Student: The target is an importin N-terminal domain-containing protein from Herpotrichiellaceae: MSRTYETTVRQALQMAQNSPTGELDPQILQILENYLTQLWGRIQAQPETYVMTVLEFAVFNLFRARAEFQNETARKAISRYWDSHTASNNTSNSEPQN

The starting minibinder is: SEAEAAEAADEARVASLQSEIEAAVKNGELNEKKLEKLAKEITKLSFKGKQQMLPIIHELIFSLHKQGKLTKSTKKTLIALQDKVADSVKIQ

Backbone model:
């Protein structure tokens, strides 16, 4: 079920990214806006800690210019996304000799 | 149609800009001046062109990170470019 929902959202995202004008089929826009609303709710529930997935960020980034996202919570979530996904990979495990 | 011709021109422009960004990273030329130039050129693209640039920059950041080639300076500049492009996009 969640895979089907994610597939639907990914397909809608691709259609949005390929729109010549940014005008979307209302059904496609509704899918993305529903996902966005749910995502924004998750961010607001944990405004200092929530880390968006790659899919979540791709959808959020598409709509981030909207007025409701012009705030510190959104800026922090975006910054946290990049920091978390591009952190130095010092998962060099404990030294083998120890 | 005019829309189709503009879209084709934008696709060529996107490919050229992608190559320019990749070359600037490779040659160590991605500085603040280059950022400003690239941002101005990208924000002149059509909506579709801007939308194509978002995943291009995102994937470049992730690719460089996976290769161990994402310096702090390059990361900061590419993220700033991504932010400028994303802020200029308006879905209707």
């Amino acid at each position: 079920m969640s895979r089907t929902y994610e597939t639907t959202v990914r397909q809608a995202l691709q259609m949005a990214q390929n729109s010549p004008t940014g005008e979307l089929d209302p059904q496609i826009l509704q899918i993305l806006e529903n996902y966005l609303t749910q995502l924004w709710g998750r961010i607001q529930a944990q405004p200092e800690t929530y880390v968006m997935t790659v899919l979540e960020f791709a959808v959020f980034n598409l709509f981030r210019a909207r007025a409701e996202f012009q705030n510190e919570t959104a800026r922090k979530a975006i910054s946290r996304y990049w920091d978390s996904h591009t952190a130095s990979n010092n998962t060099s495990n404990s030294e083998p000799q120890n | 149609s005019e829309a189709e011709a503009a879209e084709a021109a934008d696709e060529a422009r996107v490919a050229s800009l992608q190559s320019e960004i990749e070359a600037a990273v490779k040659n160590g030329e991605l500085n603040e001046k280059k950022l400003e130039k690239l941002a101005k050129e990208i924000t002149k693209l059509s909506f579709k062109g801007k939308q194509q640039m978002l995943p291009i920059i995102h994937e470049l950041i992730f690719s460089l990170h996976k290769q161990g080639k994402l310096t702090k300076s390059t990361k900061k500049t590419l993220i700033a470019l991504q932010d400028k492009v994303a802020d200029s996009v308006k879905i209707q």

Tutor: All structures and binding outcomes here are computed, not measured.

Student: The binder's Thr74, in helix 4, has no lasting target contact. Which direction does binding move with Thr74Val?

Tutor: Nowhere; it is predicted to stay about flat. Valine makes no lasting contact either, which probably explains it. The starting design remains the current lead.

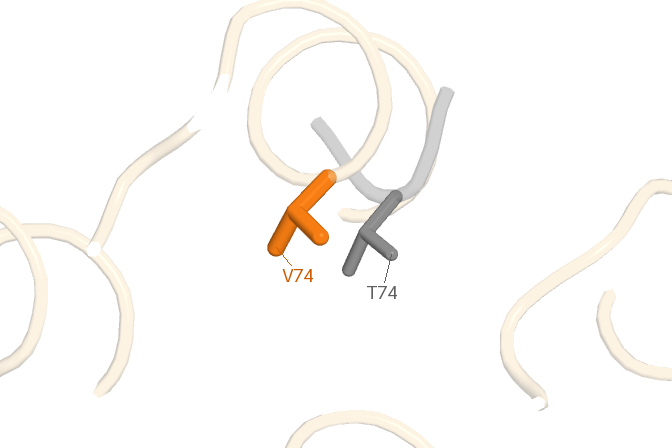
Thr74Val, with no target residue close enough to draw; close-ups show old side chains gray, new ones orange and target residues blue. Here and below, any dashes link polar atoms that lie close in one sampled model; the text goes by what most predictions agree on, which may be fewer bonds.

Student: Gln51, in binder helix 3, rests against the target's Gln17 and Leu62. Where does Gln51Glu stand relative to the current lead?

Tutor: Behind it, in the predictions. Glutamate loses those contacts, and the binder's Asp83 stops packing against target Arg64. A negative charge may suit this uncharged patch poorly.

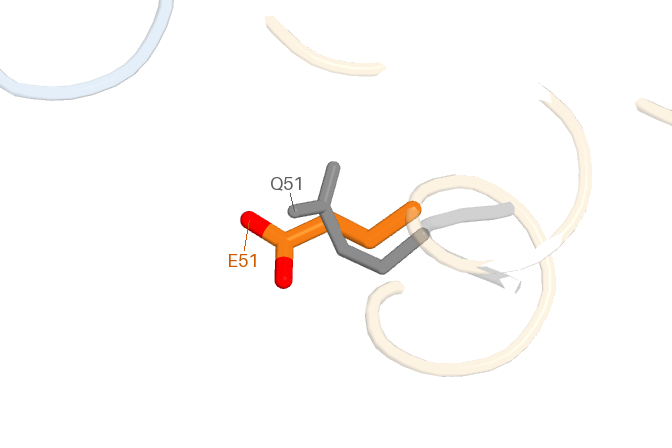
Gln51Glu, with the old binder overlaid on the new pose and no target residue near enough to show.

Student: The binder's His65 and Lys75 touch target Thr86, hydrogen-bonding to the target's Ala87 backbone and Thr86 respectively. Binder Gln82 lies against target Trp82. After His65Phe, Lys75Pro and Gln82Arg, how well does it bind?

Tutor: Probably far less well, and no reliable pose emerges. Phenylalanine and proline cannot make those side-chain hydrogen bonds, and proline may disturb helix 4, but no edit can be singled out.

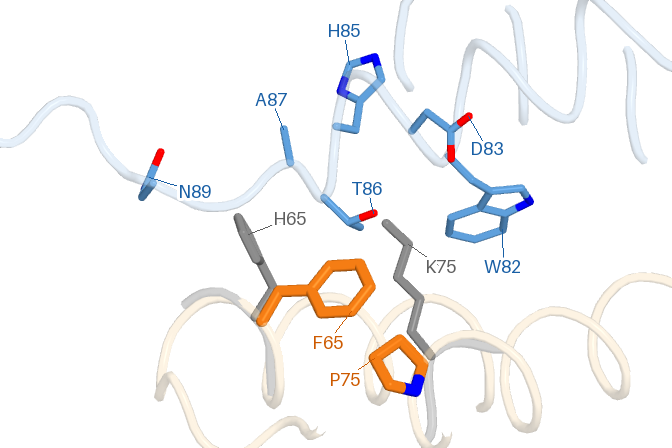
His65Phe and Lys75Pro overlaid on the earlier pose, near target Trp82, His85, Thr86 and Ala87.

Student: The binder's Phe62 sits against target Trp82 and His85. Does Phe62Tyr, with Lys75Asp and Gln82Glu at those Thr86 and Trp82 contacts, hold the target more tightly?

Tutor: Seemingly not; its predicted grip loosens greatly, and its placement is uncertain. Aspartate may be too short to reach Thr86, though either other edit could be responsible.

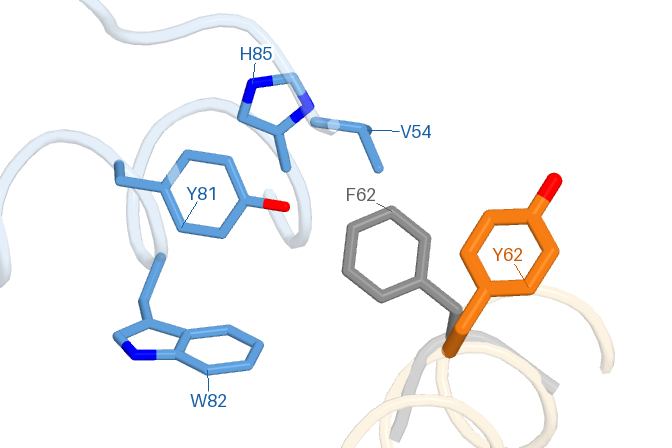
Phe62Tyr overlaid on the earlier pose, beside target Val54, Tyr81, Trp82 and His85.

Student: Binder Leu54 grazes target Asn61, loop residue Leu70 touches target Thr86, and Ile91 in the tail nestles against target Leu24, Leu62 and Phe63. Are Leu54Phe, Leu70Ala and Ile91Leu expected to increase affinity?

Tutor: No; a large decrease is expected. Phe54 settles against Asn61 and binder His65 gains a hydrogen bond to Thr86's backbone, but Ala70 loses Thr86, and Leu91 trades Leu24 for target Gly22. The salt bridge from binder Asp87 to target Arg64 also goes. The losses apparently outweigh the gains.

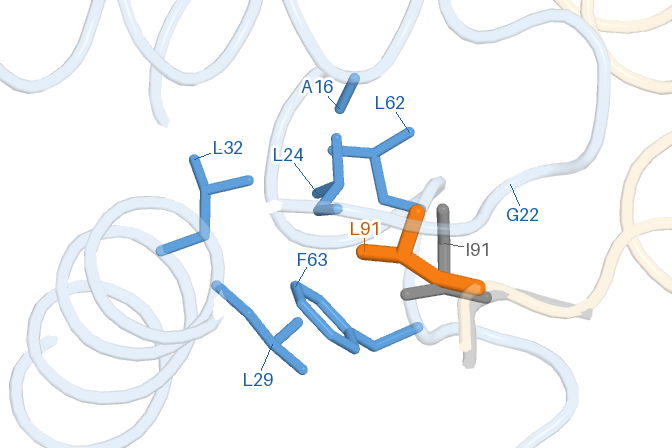
Ile91Leu among target Gly22, Leu24, Leu62 and Phe63.

Student: The binder's Ile79, like Gln82, leans on target Trp82, while Leu54 just brushes target Asn61. How do Leu54Val, Ile79Lys and Gln82Lys affect recognition?

Tutor: Predicted recognition suffers badly, with no dependable pose. Placing charges where the tryptophan had neutral neighbours may be costly, although the valine's share is unknown.

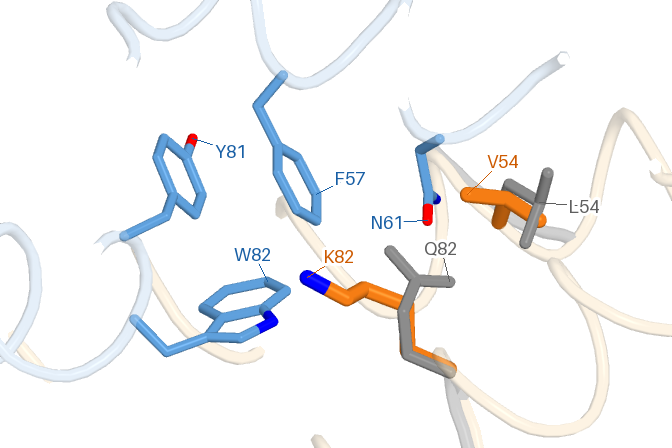
Gln82Lys and Leu54Val overlaid on the earlier pose, near target Phe57, Asn61, Tyr81 and Trp82.

Student: Binder His58 meets target Phe57, Tyr81 and Trp82, hydrogen-bonding to Tyr81. Leu70 touches target Thr86, and Gln92 touches target Glu23 and pairs backbones with Gly22. Which way does binding move with His58Tyr, Leu70Val and Gln92Gly?

Tutor: Sharply downward, by prediction. Tyr58 keeps histidine's contacts and Gly92 keeps the backbone bond, but the Thr86 and Glu23 contacts of the old side chains disappear. Binder Ile91 gains target Ala16 and Gly22, while binder Lys48 loses target Asn18. Shortened side chains may be the problem, but tyrosine isn't cleared.

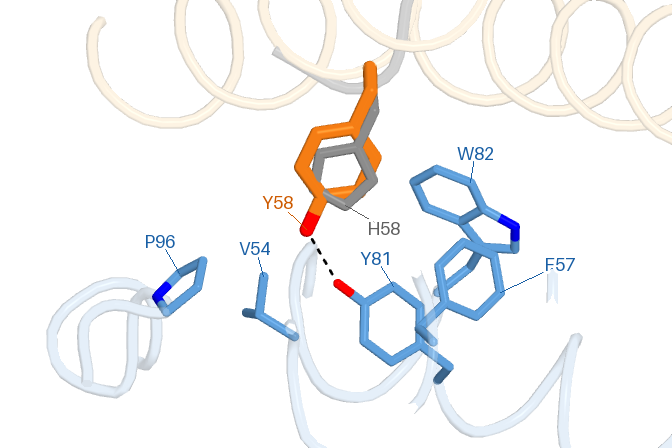
His58Tyr beside target Val54, Phe57, Tyr81 and Trp82.

Student: Where does Leu70Phe alone, at that contact with target Thr86, stand against the current lead?

Tutor: It is predicted to fall behind. Phenylalanine loses Thr86, although binder His65 gains a hydrogen bond to that residue's backbone and packs against target Ala87. Alanine and valine lost the contact too, suggesting that leucine's particular shape fits here.

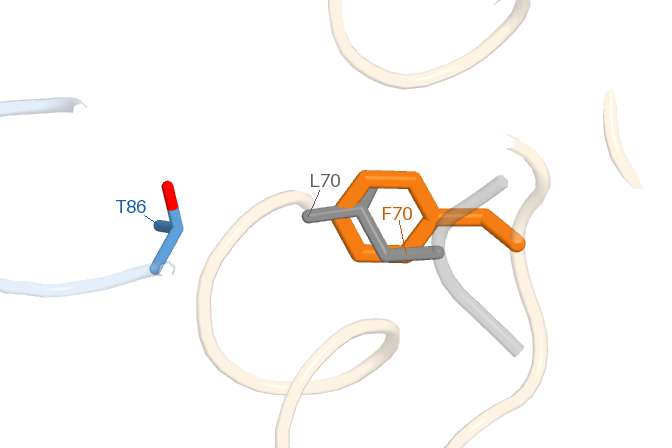
Leu70Phe near target Thr86.

Student: The binder's Ile61 also lies against target Trp82. After Ile61Thr, with Leu54Phe near target Asn61 and Leu70Gln at target Thr86, how well does it bind?

Tutor: Probably much less well; the prediction cannot place it convincingly. Making positions 61 and 70 polar plausibly weakens their packing, though these edits aren't separated.

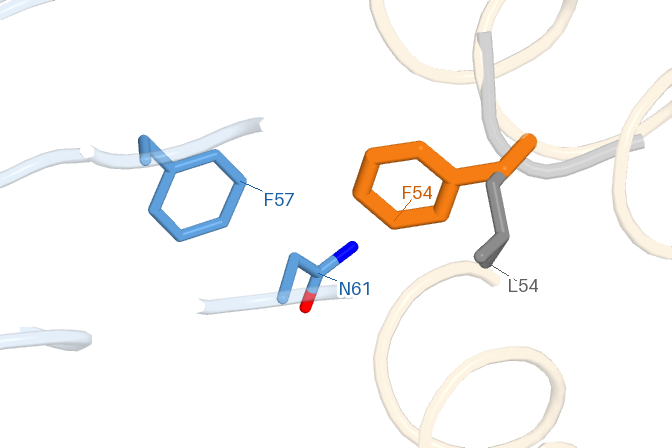
Leu54Phe overlaid on the earlier pose, beside target Phe57 and Asn61.

Student: Binder Gln92 touches the target's Gly22 and Glu23. Does Gln92Arg hold on more tightly?

Tutor: Seemingly not; the modelled grip stays similar. Arginine keeps those contacts and adds hydrogen bonds to the backbones of target Thr21 and Leu24, while binder Lys48 loses target Asn18. Extra bonds at a chain end may simply be worth little. The starting design still leads.

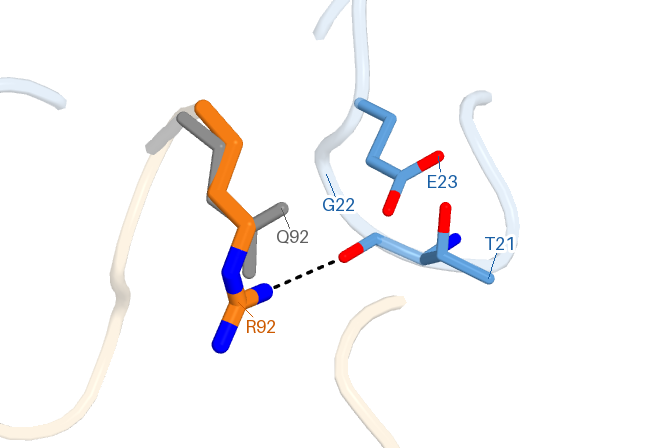
Gln92Arg beside target Thr21, Gly22 and Glu23.

Student: Binder Phe62, His65 and Ile79 together cover the target's Trp82, His85, Thr86 and Ala87. Are Phe62Val, His65Lys and Ile79Arg expected to raise affinity?

Tutor: No; a steep drop is expected, without a trustworthy pose. Less hydrophobic surface and more charge around Trp82 could explain it, but I can't divide the blame.

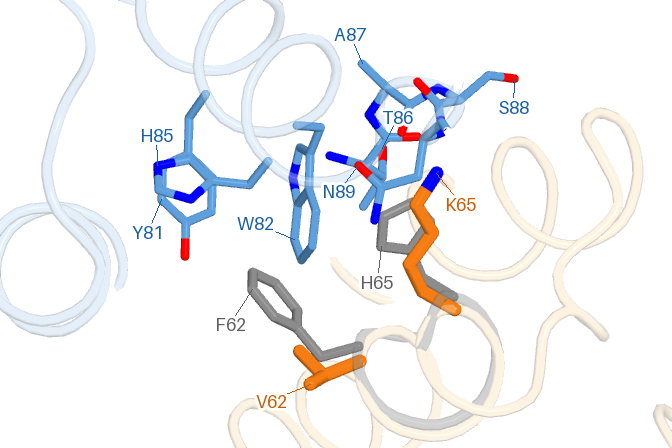
Phe62Val and His65Lys overlaid on the earlier pose, near target Trp82, His85, Thr86 and Ala87.

Student: Binder His58 touches target Phe57, Tyr81 and Trp82. Could you help me understand what His58Ala does to recognition?

Tutor: Predicted recognition suffers greatly, and no clear binding arrangement remains. Alanine can neither fill the space among those rings nor hydrogen-bond to Tyr81 through its side chain, so this histidine is probably an anchor.

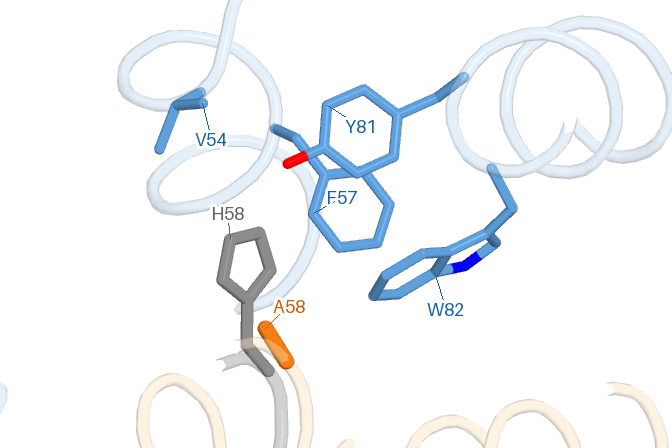
His58Ala beside target Val54, Phe57, Tyr81 and Trp82.

Student: Binder Gln51 touches target Gln17 and Leu62, binder Phe62 touches target Trp82 and His85, and Thr74 has no steady partner. Which direction does binding move with Gln51Asn, Phe62Met and Thr74Val?

Tutor: Upward, according to the prediction, making this the current lead. Asn51 keeps only Gln17, Met62 keeps phenylalanine's partners, and Val74 stays unengaged. Thr74Val did little alone, which points toward the other edits, but the contacts don't explain the gain.

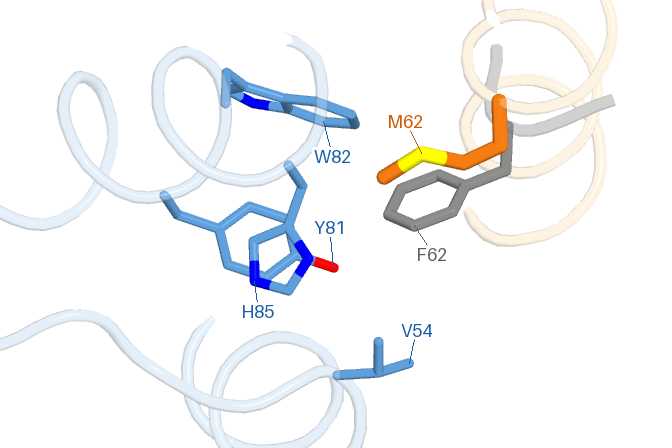
Phe62Met beside target Val54, Tyr81, Trp82 and His85.

Student: Binder Gln82 rests on target Trp82. Where does Gln82His stand relative to the current lead?

Tutor: Ahead of it in predicted binding, so it takes over. Histidine touches target Phe57 as well as Trp82; its flat ring probably suits these aromatic neighbours. Binder Met62 also gains target Thr86, and binder Val89 gains target Leu62.

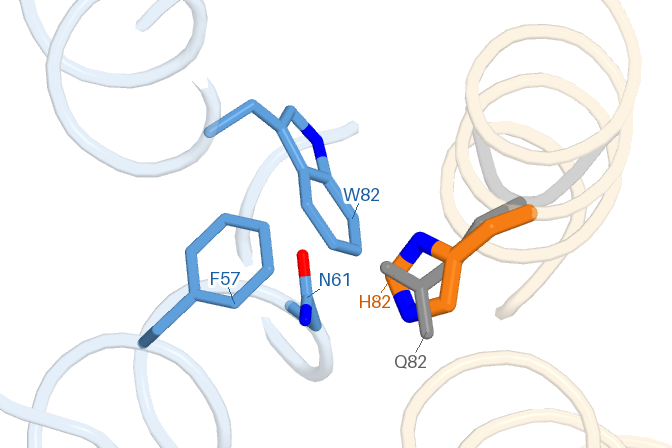
Gln82His beside target Phe57, Asn61 and Trp82.

Student: Binder Asn51 sits against target Gln17. After Asn51Gln, how well does it bind?

Tutor: Probably less well, so asparagine stays. Glutamine only skims target Gln17 and Leu62. Binder Lys48 gains target Pro20, but binder Phe47 loses target Ser19, and the recent gains by Met62 and Val89 vanish. The shorter amide may let the binder seat better.

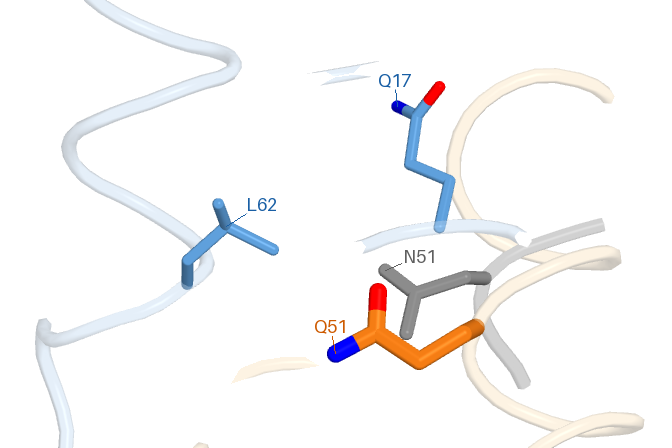
Asn51Gln near target Gln17 and Leu62.

Student: Glu4 and Asp10 in binder helix 1, and Thr43 in helix 2, make no lasting target contact. Does the variant with Glu4Ala, Asp10Glu and Thr43Ile hold on more tightly?

Tutor: Seemingly yes, in the prediction, and it becomes the current lead. The new residues make no lasting contact either, so the interface offers no explanation. All three favor helices more than their predecessors and might steady the fold.

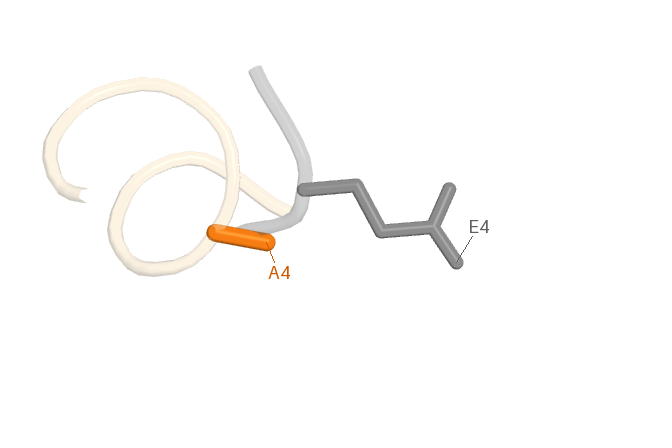
Glu4Ala, with no target residue close enough to draw.

Student: Which design is best overall?

Tutor: That one, predicted to bind far better than the start, with a confidently modelled interface. It carries Glu4Ala, Asp10Glu, Thr43Ile, Gln51Asn, Phe62Met, Thr74Val and Gln82His: SEAAAAEAAEEARVASLQSEIEAAVKNGELNEKKLEKLAKEIIKLSFKGKNQMLPIIHELIMSLHKQGKLTKSVKKTLIALHDKVADSVKIQ

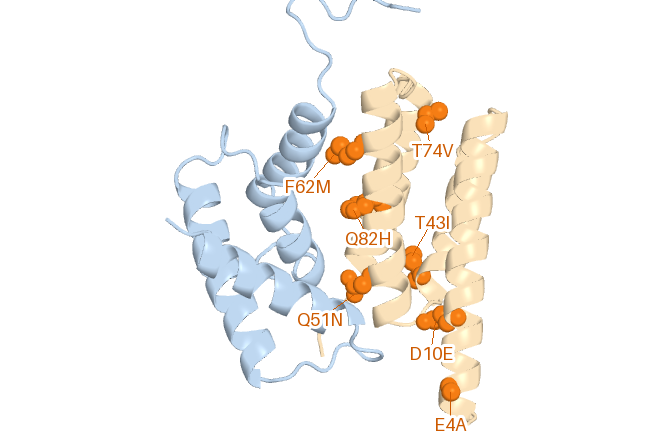
The final complex, with the target pale blue, the binder pale orange and side chains that differ from the start as orange spheres.

Student: So what does this target want from a binder?

Tutor: The predictions favor surrounding its aromatic patch of Phe57, Tyr81 and Trp82 with histidines at binder positions 58 and 82, plus hydrophobic Ile61, Met62 and Ile79. Around target Thr86 and Ala87, they favor leucine at binder position 70, with His65 and Lys75 supplying hydrogen bonds. Against target Gln17, they prefer a short, neutral amide at 51.

The best model also keeps binder Asp83 and Asp87 salt-bridged to target Arg64, Phe47 and Lys48 along target Asn18 to Gly22, and Ile91 against target Leu24, Leu62 and Phe63, though none of these was edited alone.

The predictions argue against alanine at binder position 58, glutamate at 51 and phenylalanine at 70. Charges at 79 or 82 also look unfavorable, although they only appeared alongside other edits.